# A nanobody against the helix and strand surface of HapK

The site on HapK, a REDY-like protein from Sphingomonadaceae, posed a mixed chemical problem. An arginine-rich helix lay beside a strand bearing greasy side chains, so a binder had to accommodate positive charge, nonpolar surface and backbone polar groups within one small area. All structures and effects of mutation described here were inferred by computation, and none was measured.

The target sequence: MARFHIVFNTAAKPGRGEEYSEWCRVQHFPDIMRVPGLVSAKRFKVMGKGGEDQDRFVAILEVECDDPRDVMREIGRRNGTPEMPGSDCYDPASVTVTFTELEGEWNAAA

The starting nanobody: QVQLVESGGGLVQAGGSLRLSCAASGANIIYFVMTWFRQAPGKEREFVAAVDRSGRKTTYLPSVKGRFTISRDNAKNTVYLQMSSLKPEDTAVYYCGGSLFSDARNEEDILYWGQGTQVTVSS

Predicted starting complex, target first:
């Protein structure tokens, strides 16, 4: 087994960023964390140049597995089912997914 | 359980047309970039076409660009490949694929595969 990060970039439908964040907090991310191989998840708001909300978000899923594609297949299988109910607050067409493998890690003043 | 089932293959003369369909069940295709790949006898499976989740961005193998059109009907949970000006070189088993990646040109990025449908183009 190895450690991977799966990086998502997504957008809420216009003006629905707070709704999307709340659904992620109470429903979607708890469901994601039950998927085998999940270690942790972090979700970030994308900031505009002046700090304004962009209704865009990044999520980083840390997974431990043999192949992170298997984790994504399971998420894809669960999406929109009772195990992982969907929402109409975001646009699935906005979603991009990148698989990454840890290449190095540096910590300040450990 | 996610299933992709292709149909619409068959025998056609060079210069002819076929429309392939790929019906999905067990998942909603709105979450996937949908693709077509093909495999001729004795060759590796190669990318043919992809359509993004919105249906507006399409990508094609250069040798089929202008002759093939990929499209999706999210209401019917179905993706299509309209093939025209067919050549004997297009003879292959055509596979429908689904991916969560935004760039689904590599076989490794396809999460779900159909069983394939045979297309044979006679000279």
């Amino acid at each position: 087994m190895a450690r991977f990060h799966i990086v998502f970039n997504t957008a809420a439908k216009p003006g629905r960023g707070e709704e999307y964040s709340e659904w992620c907090r109470v429903q979607h991310f708890p469901d994601i964390m039950r998927v085998p191989g999940l270690v942790s998840a972090k979700r970030f708001k994308v900031m505009g140049k002046g700090g304004e909300d962009q209704d865009r978000f990044v999520a980083i899923l840390e997974v431990e597995c043999d192949d992170p594609r298997d984790v994504m297949r399971e998420i894809g299988r669960r999406n929109g089912t009772p195990e992982m109910p969907g929402s109409d607050c975001y646009d699935p067409a906005s979603v991009t997914v990148t698989f990454t493998e840890l290449e190095g890690e540096w910590n300040a003043a450990a | 359980q996610v299933q992709l089932v292709e149909s619409g293959g068959g025998l056609v003369q060079a210069g002819g047309s076929l429309r392939l369909s790929c019906a999905a069940s067990g998942a909603n295709i709105i979450y996937f970039v949908m693709t077509w790949f093909r495999q001729a006898p004795g060759k590796e499976r190669e990318f043919v076409a992809a359509v993004d989740r919105s249906g507006r961005k399409t990508t094609y193998l250069p040798s089929v660009k202008g002759r093939f059109t990929i499209s999706r009907d999210n209401a019917k949970n179905t993706v299509y490949l309209q093939m025209s000006s067919l050549k004997p070189e297009d003879t292959a088993v055509y596979y429908c694929g689904g991916s969560l990646f935004s760039d689904a040109r590599n076989e490794e990025d396809i999460l779900y595969w159909g069983q394939g449908t045979q297309v044979t183009v006679s000279s």

Numbering runs sequentially along each chain, without an antibody scheme. In the starting model, the nanobody's CDR3 spanned both parts of the site. Its Leu100, Glu108, Leu111 and Tyr112 met the helical region around target Arg69, Met72, Arg73 and Arg77, while its Phe101 lay on target Val97 and Phe99. From CDR2, Arg53 reached target Pro92, Ala93 and Val95. All mutations were in the binder, and each variant was built on, and compared with, the best design so far, called the baseline.

## 1. F32Y/F101P

Modelling placed F32Y/F101P above the starting design, and it became the baseline. Binder residue 32, in CDR1, only grazed target Gly76 with either ring. In CDR3, Pro101 kept the contact with target Phe99 but gave up Val97, which binder Leu100 picked up. Proline may have stiffened the loop usefully, although the two mutations could not be credited separately.

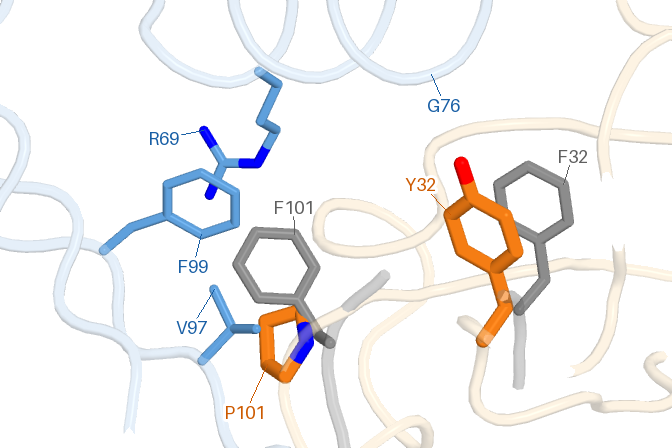
F32Y/F101P near target Arg69, Gly76, Val97 and Phe99, with old side chains gray, new ones orange and target residues blue. In every panel, a dashed line is a polar contact in that particular model; only those that persist from model to model count as bonds in the text.

## 2. S99T/L100M

With S99T/L100M, predicted binding held steady, and the baseline stayed. Binder residue 99 had no lasting contact as serine or threonine. Met100 covered target Met72 and Val97 just as leucine had, suggesting that another sizeable nonpolar side chain could serve there. Binder Arg53 lost its packing on target Ala93 at no evident cost.

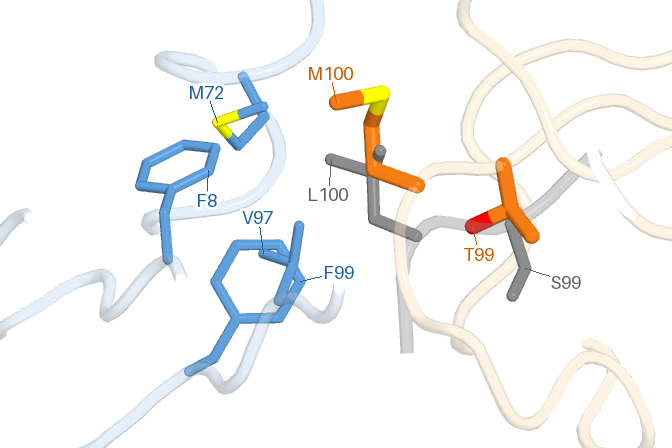
S99T/L100M near target Phe8, Met72, Val97 and Phe99.

## 3. Y31E/D109Y

In the presence of Y31E/D109Y, modelled binding appeared enhanced, and both were carried forward. Binder Asp109 had formed a salt bridge with target Arg69. Tyr109 instead packed on the strand at Thr98 and Phe99 and hydrogen-bonded to the Phe99 backbone, while binder Pro101 gained a backbone hydrogen bond with target Val97.

CDR1 meanwhile let go of target Pro92, and its new Glu31 merely brushed target Asn79. Binder Arg53 moved its hydrogen bond from target Val95 to Pro92. Closer engagement of the strand was the likely benefit, though neither mutation was isolated.

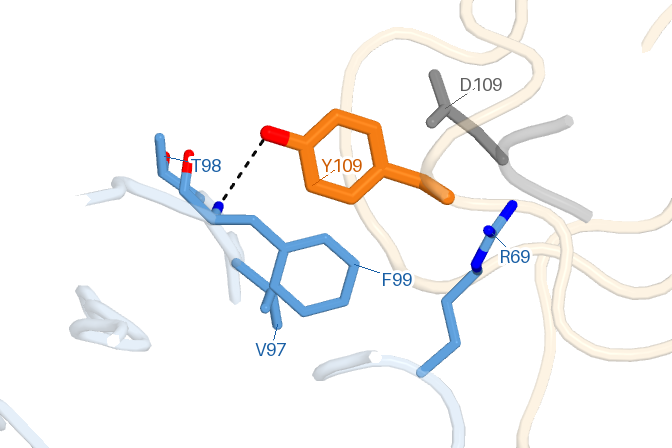
D109Y near target Arg69, Val97, Thr98 and Phe99.

## 4. S102P/Y109D

In the S102P/Y109D variant, the binder's predicted hold was far weaker, and the pose shifted. Binder Ser102 had hydrogen-bonded to the backbone of target Val97, whereas proline, which has no donor, only skimmed the strand. Asp109 regained target Arg69 but abandoned Thr98 and Phe99. Binder Leu100 and Pro101 also lost strand packing, and new bonds from binder Arg53 evidently did not compensate.

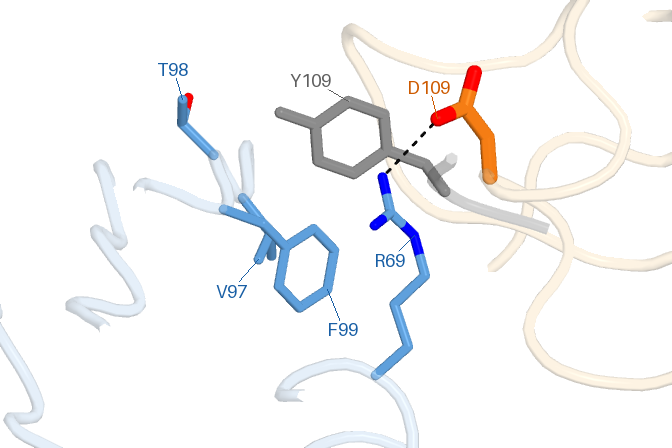
Y109D near target Arg69, Val97, Thr98 and Phe99.

## 5. Y109D/I110L

With Y109D/I110L, the complex was expected to be much less stable, and no reliable pose emerged. Binder Ile110 had only brushed target Arg69 and Arg73, and leucine was a conservative replacement. Suspicion therefore fell on removing Tyr109 from the target strand, a change shared with the previous variant.

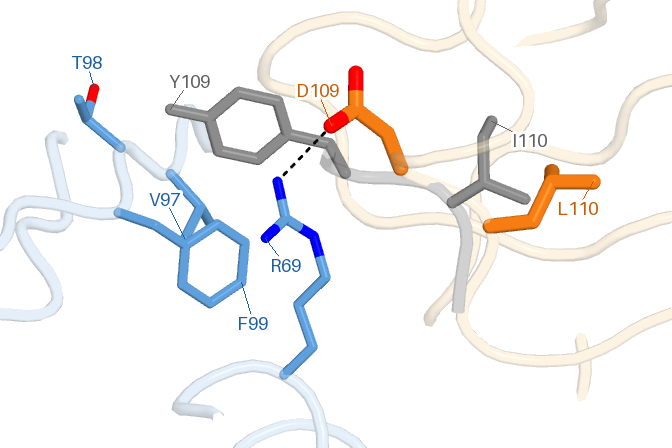
Y109D/I110L near target Arg69, Val97, Thr98 and Phe99.

## 6. Y32F/P101L

For Y32F/P101L, the computed result was a large loss, with no dependable placement of the binder. Its Tyr32 had hardly met target Gly76, but its Pro101 had packed on target Val95 and Val97 and made a backbone hydrogen bond to the latter. Leucine offered nonpolar surface without the ring's constraint, so loop shape may have been the issue.

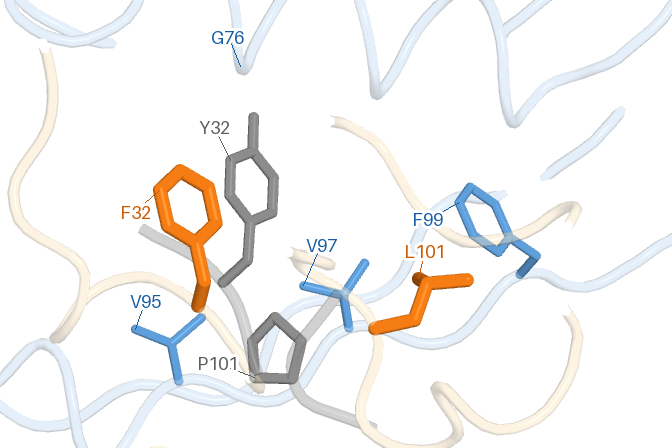
Y32F/P101L near target Gly76, Val95, Val97 and Phe99.

## 7. L100K/Y112F

The prediction put L100K/Y112F far below the baseline and left the pose uncertain. Binder Leu100 had sat against target Met72, Val97 and Phe99, an unwelcoming patch for a charged amine. Phenylalanine retained the ring with which binder Tyr112 had packed on target Arg73. Lysine seemed the likelier cause, but the lost hydroxyl could have contributed.

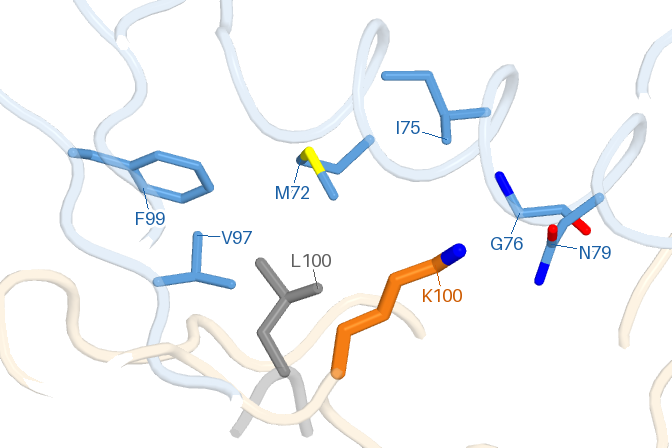
L100K, laid onto the baseline pose, near target Met72, Ile75, Gly76, Asn79, Val97 and Phe99.

## 8. L100A

With L100A, predicted binding deteriorated sharply, and the binder found no convincing pose. Alanine remained nonpolar, but its lone methyl probably could not span target Met72, Val97 and Phe99 as leucine had. This single mutation suggested that the position needed volume as well as hydrophobicity.

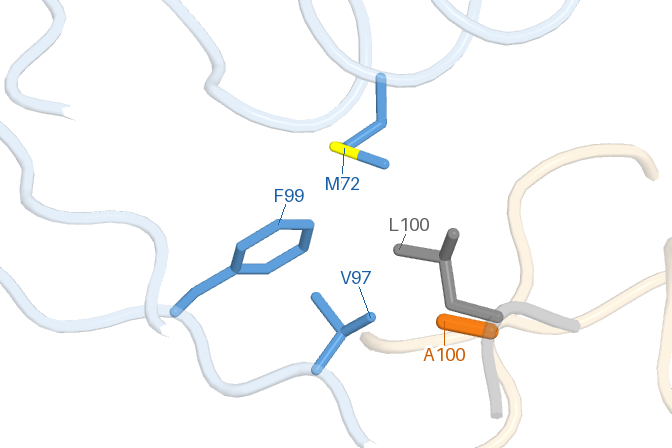
L100A, laid onto the baseline pose, near target Met72, Val97 and Phe99.

## 9. E108A/Y109W

Modelled binding appeared greatly diminished in the presence of E108A/Y109W, and no trustworthy complex resulted. Alanine removed the carboxylate with which binder Glu108 had paired with target Arg69. Tryptophan put a larger ring, with a differently placed donor, where binder Tyr109 had fitted against target Thr98 and Phe99. Either change could have been responsible.

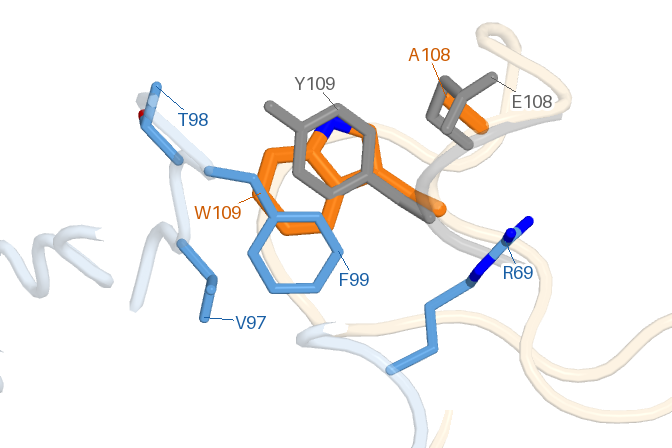
E108A/Y109W, laid onto the baseline pose, near target Arg69, Val97, Thr98 and Phe99.

## 10. L100E

The L100E variant had a much weaker predicted grip on the target. Binder Glu100 still packed on target Met72 and Val97, though it lost Phe99. Reaching the patch was evidently not enough, probably because a carboxylate gives up water at considerable cost and gets nothing back from nonpolar neighbours.

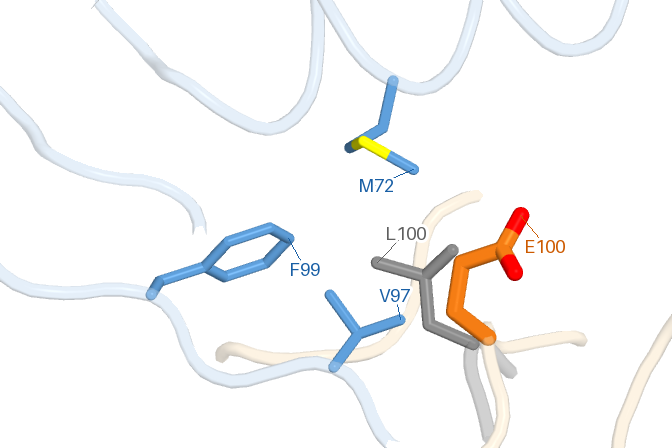
L100E near target Met72, Val97 and Phe99.

## 11. E31D

With E31D, the complex was predicted to be about as stable as before, so Glu31 was retained. That CDR1 residue had only grazed target Asn79, and the shorter aspartate made no persistent contact. The side chain apparently contributed little directly to the interface.

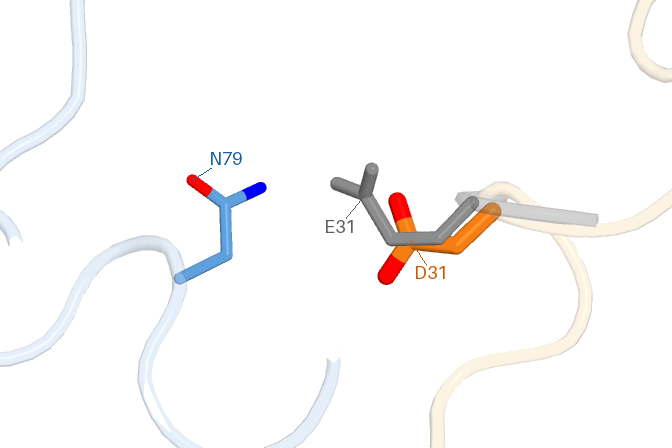
E31D near target Asn79.

## 12. Y109L

For Y109L, the computed outcome was a heavy loss, without a credible pose. Leucine could in principle have packed on target Thr98 and Phe99, but its side chain could not replace the hydrogen bond from binder Tyr109 to the Phe99 backbone. Nonpolar bulk alone seemed insufficient here.

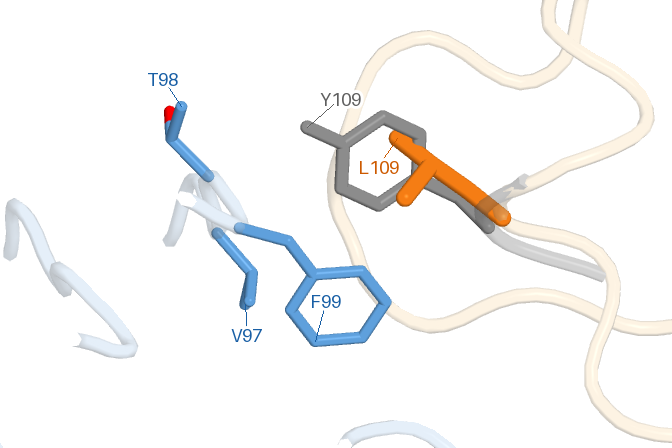
Y109L, laid onto the baseline pose, near target Val97, Thr98 and Phe99.

## 13. L100N

Modelling ranked L100N far beneath the baseline and gave no settled pose. Asparagine is close to leucine in shape, but it brought a polar amide to the spot facing target Met72, Val97 and Phe99. The patch apparently disfavored polarity even without a charge.

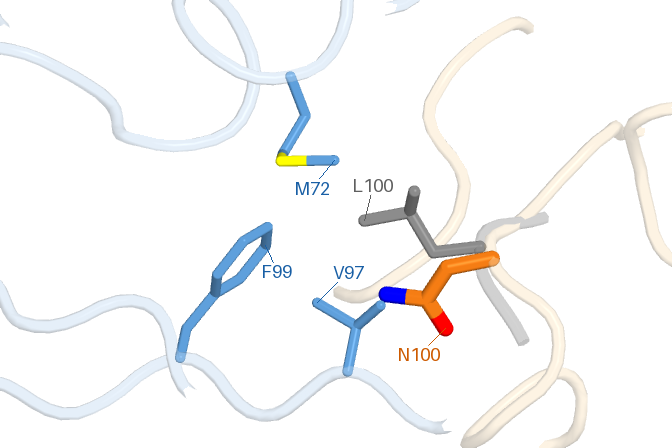
L100N, laid onto the baseline pose, near target Met72, Val97 and Phe99.

## 14. R53S/I110D

With R53S/I110D, predicted binding fell steeply, and the binder could not be placed reliably. Its Arg53 had packed on target Pro92 and hydrogen-bonded to that residue's backbone, a reach serine was unlikely to match. Aspartate at binder position 110, near target Arg69 and Arg73, brought no visible rescue and may have disturbed CDR3 itself.

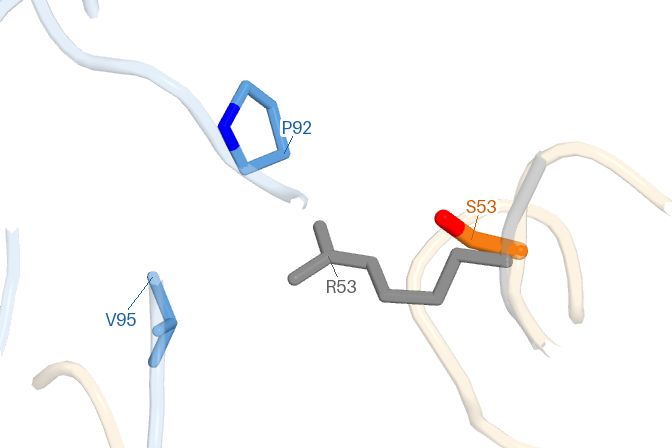
R53S, laid onto the baseline pose, near target Pro92 and Val95.

## 15. Y112D

In the presence of Y112D, computed binding appeared severely reduced, with no well-defined pose. Binder Tyr112 had packed on target Arg73, and an aromatic ring can lie favorably along an arginine side chain. Aspartate offered the opposite charge but little surface, which suggested that packing mattered more at this position.

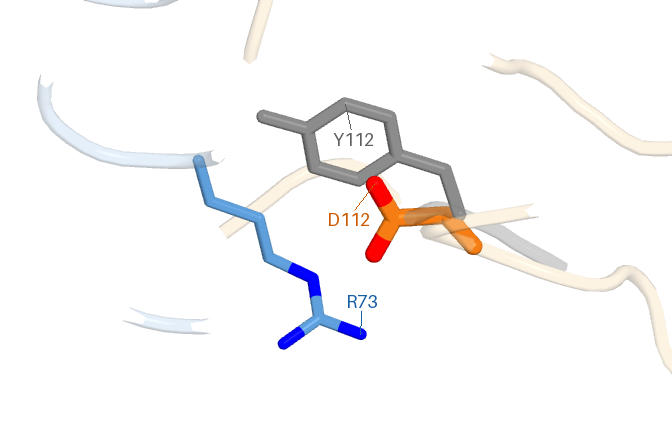
Y112D near target Arg73.

## 16. R53N/E108D

In the R53N/E108D variant, the modelled hold was far weaker. Binder Asp108 kept the salt bridge to target Arg69 and made a backbone hydrogen bond with it. Binder Asn53, however, only grazed target Pro92 and Ala93, without arginine's hydrogen bond. Binder Leu100 also lost target Phe99, and binder Pro101 lost its packing on Val97. The contacts pointed to position 53, although the shorter acid might have displaced CDR3.

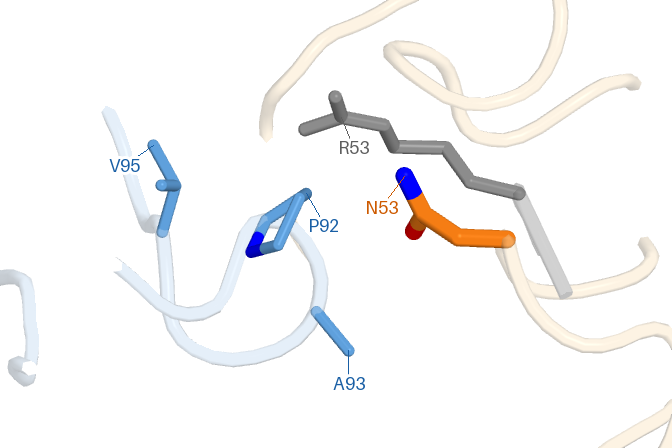
R53N near target Pro92, Ala93 and Val95.

## 17. P101A/S102G

Once the binder carried P101A/S102G, the complex was expected to be less stable. Pro101 and Ser102 had both hydrogen-bonded to the backbone of target Val97, with the proline also packing on Val95 and Val97. Neither replacement kept a steady contact. Smaller residues and a looser loop plausibly explained the decline, which was milder than the preceding ones.

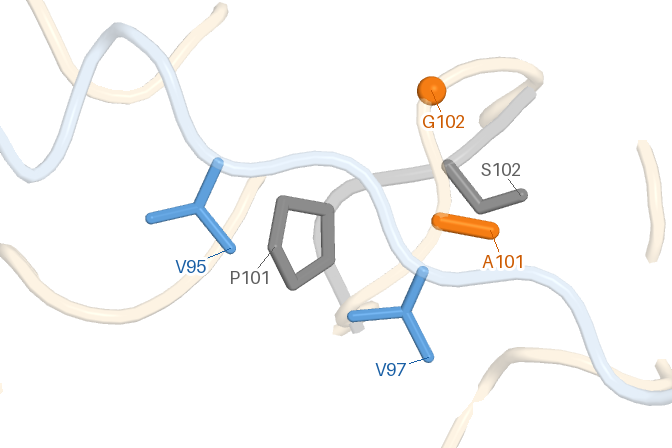
P101A/S102G near target Val95 and Val97.

## 18. Y109Q

For Y109Q, the predicted result was a gain, and it became the baseline. Like tyrosine, binder Gln109 packed on target Thr98 and Phe99 and hydrogen-bonded to the Phe99 backbone, so the ring was dispensable. Both side chains carry a donor at the tip, which leucine and aspartate lack.

Binder Arg53 moved off target Pro92 to bond with the backbones of Ala93 and Val95, while binder Leu100 lost target Met72. A slimmer side chain may have let the interface settle, but the contacts did not fully explain the gain.

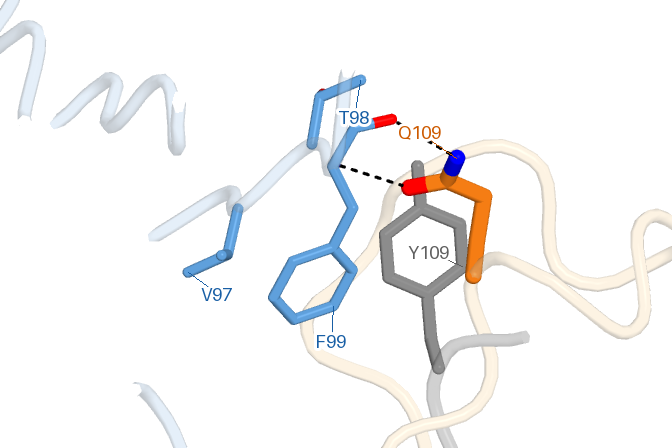
Y109Q near target Val97, Thr98 and Phe99.

## 19. R53Y

The calculation placed R53Y far below the new baseline, with no secure pose. Binder Arg53 had packed on target Ala93 and bonded to the backbones of Ala93 and Val95. A flexible guanidinium side chain can serve several carbonyls at once, which a rigid ring with one hydroxyl presumably could not.

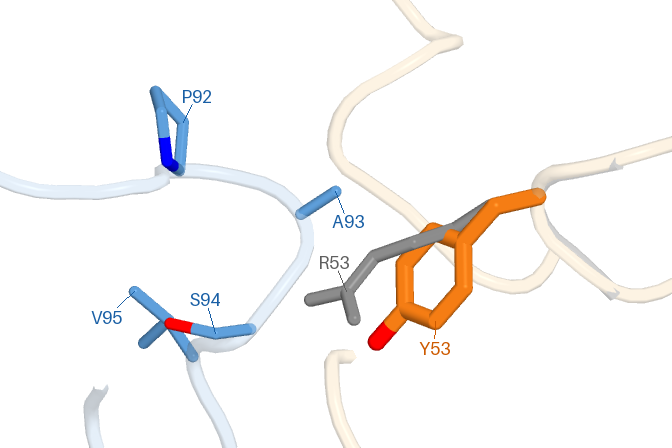
R53Y, laid onto the baseline pose, near target Pro92, Ala93, Ser94 and Val95.

## The resulting design

The best design was variant 18, which differed from the start by Y31E/F32Y/F101P/D109Q. Its predicted binding was far better than the starting nanobody's, and its interface was modelled with confidence.

The final sequence: QVQLVESGGGLVQAGGSLRLSCAASGANIIEYVMTWFRQAPGKEREFVAAVDRSGRKTTYLPSVKGRFTISRDNAKNTVYLQMSSLKPEDTAVYYCGGSLPSDARNEEQILYWGQGTQVTVSS

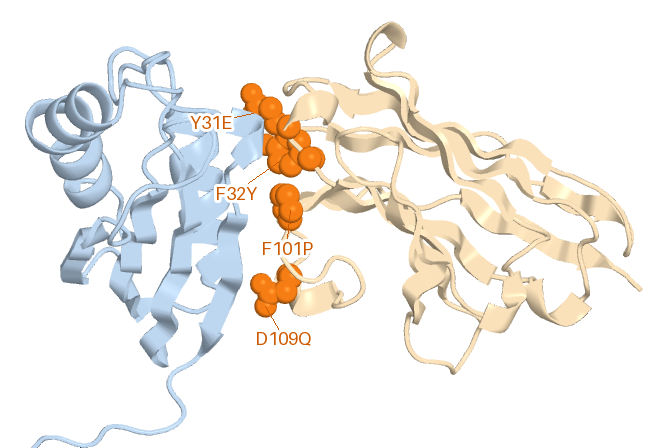
The whole final complex, with the target pale blue, the binder pale orange and the side chains that differ from the start as orange spheres.

## What this target wanted

Along the target strand, the predictions favored packing combined with hydrogen bonds to the backbone. Binder position 100, which finally both packed on and backbone-bonded to target Val97, needed a sizeable nonpolar side chain such as leucine or methionine. Position 109 did best with a long, neutral donor reaching target Phe99, with glutamine ahead of tyrosine. Binder Pro101 and Ser102 seemed worth keeping, perhaps for loop shape, though they were only ever changed in double mutants.

At the neighbouring target Ala93 and Val95, the models favored arginine at binder position 53. Against the arginine-rich helix, they supported an aromatic residue at binder position 112 beside target Arg73 and, less certainly, glutamate at 108 for target Arg69. Binder Leu111 packed across both helix and strand but was never varied.

The predictions argued against small, polar or charged residues at binder position 100, leucine or aspartate at 109, and replacing Arg53. They also argued against trading a well-packed side chain for an acid simply because a target arginine lay nearby.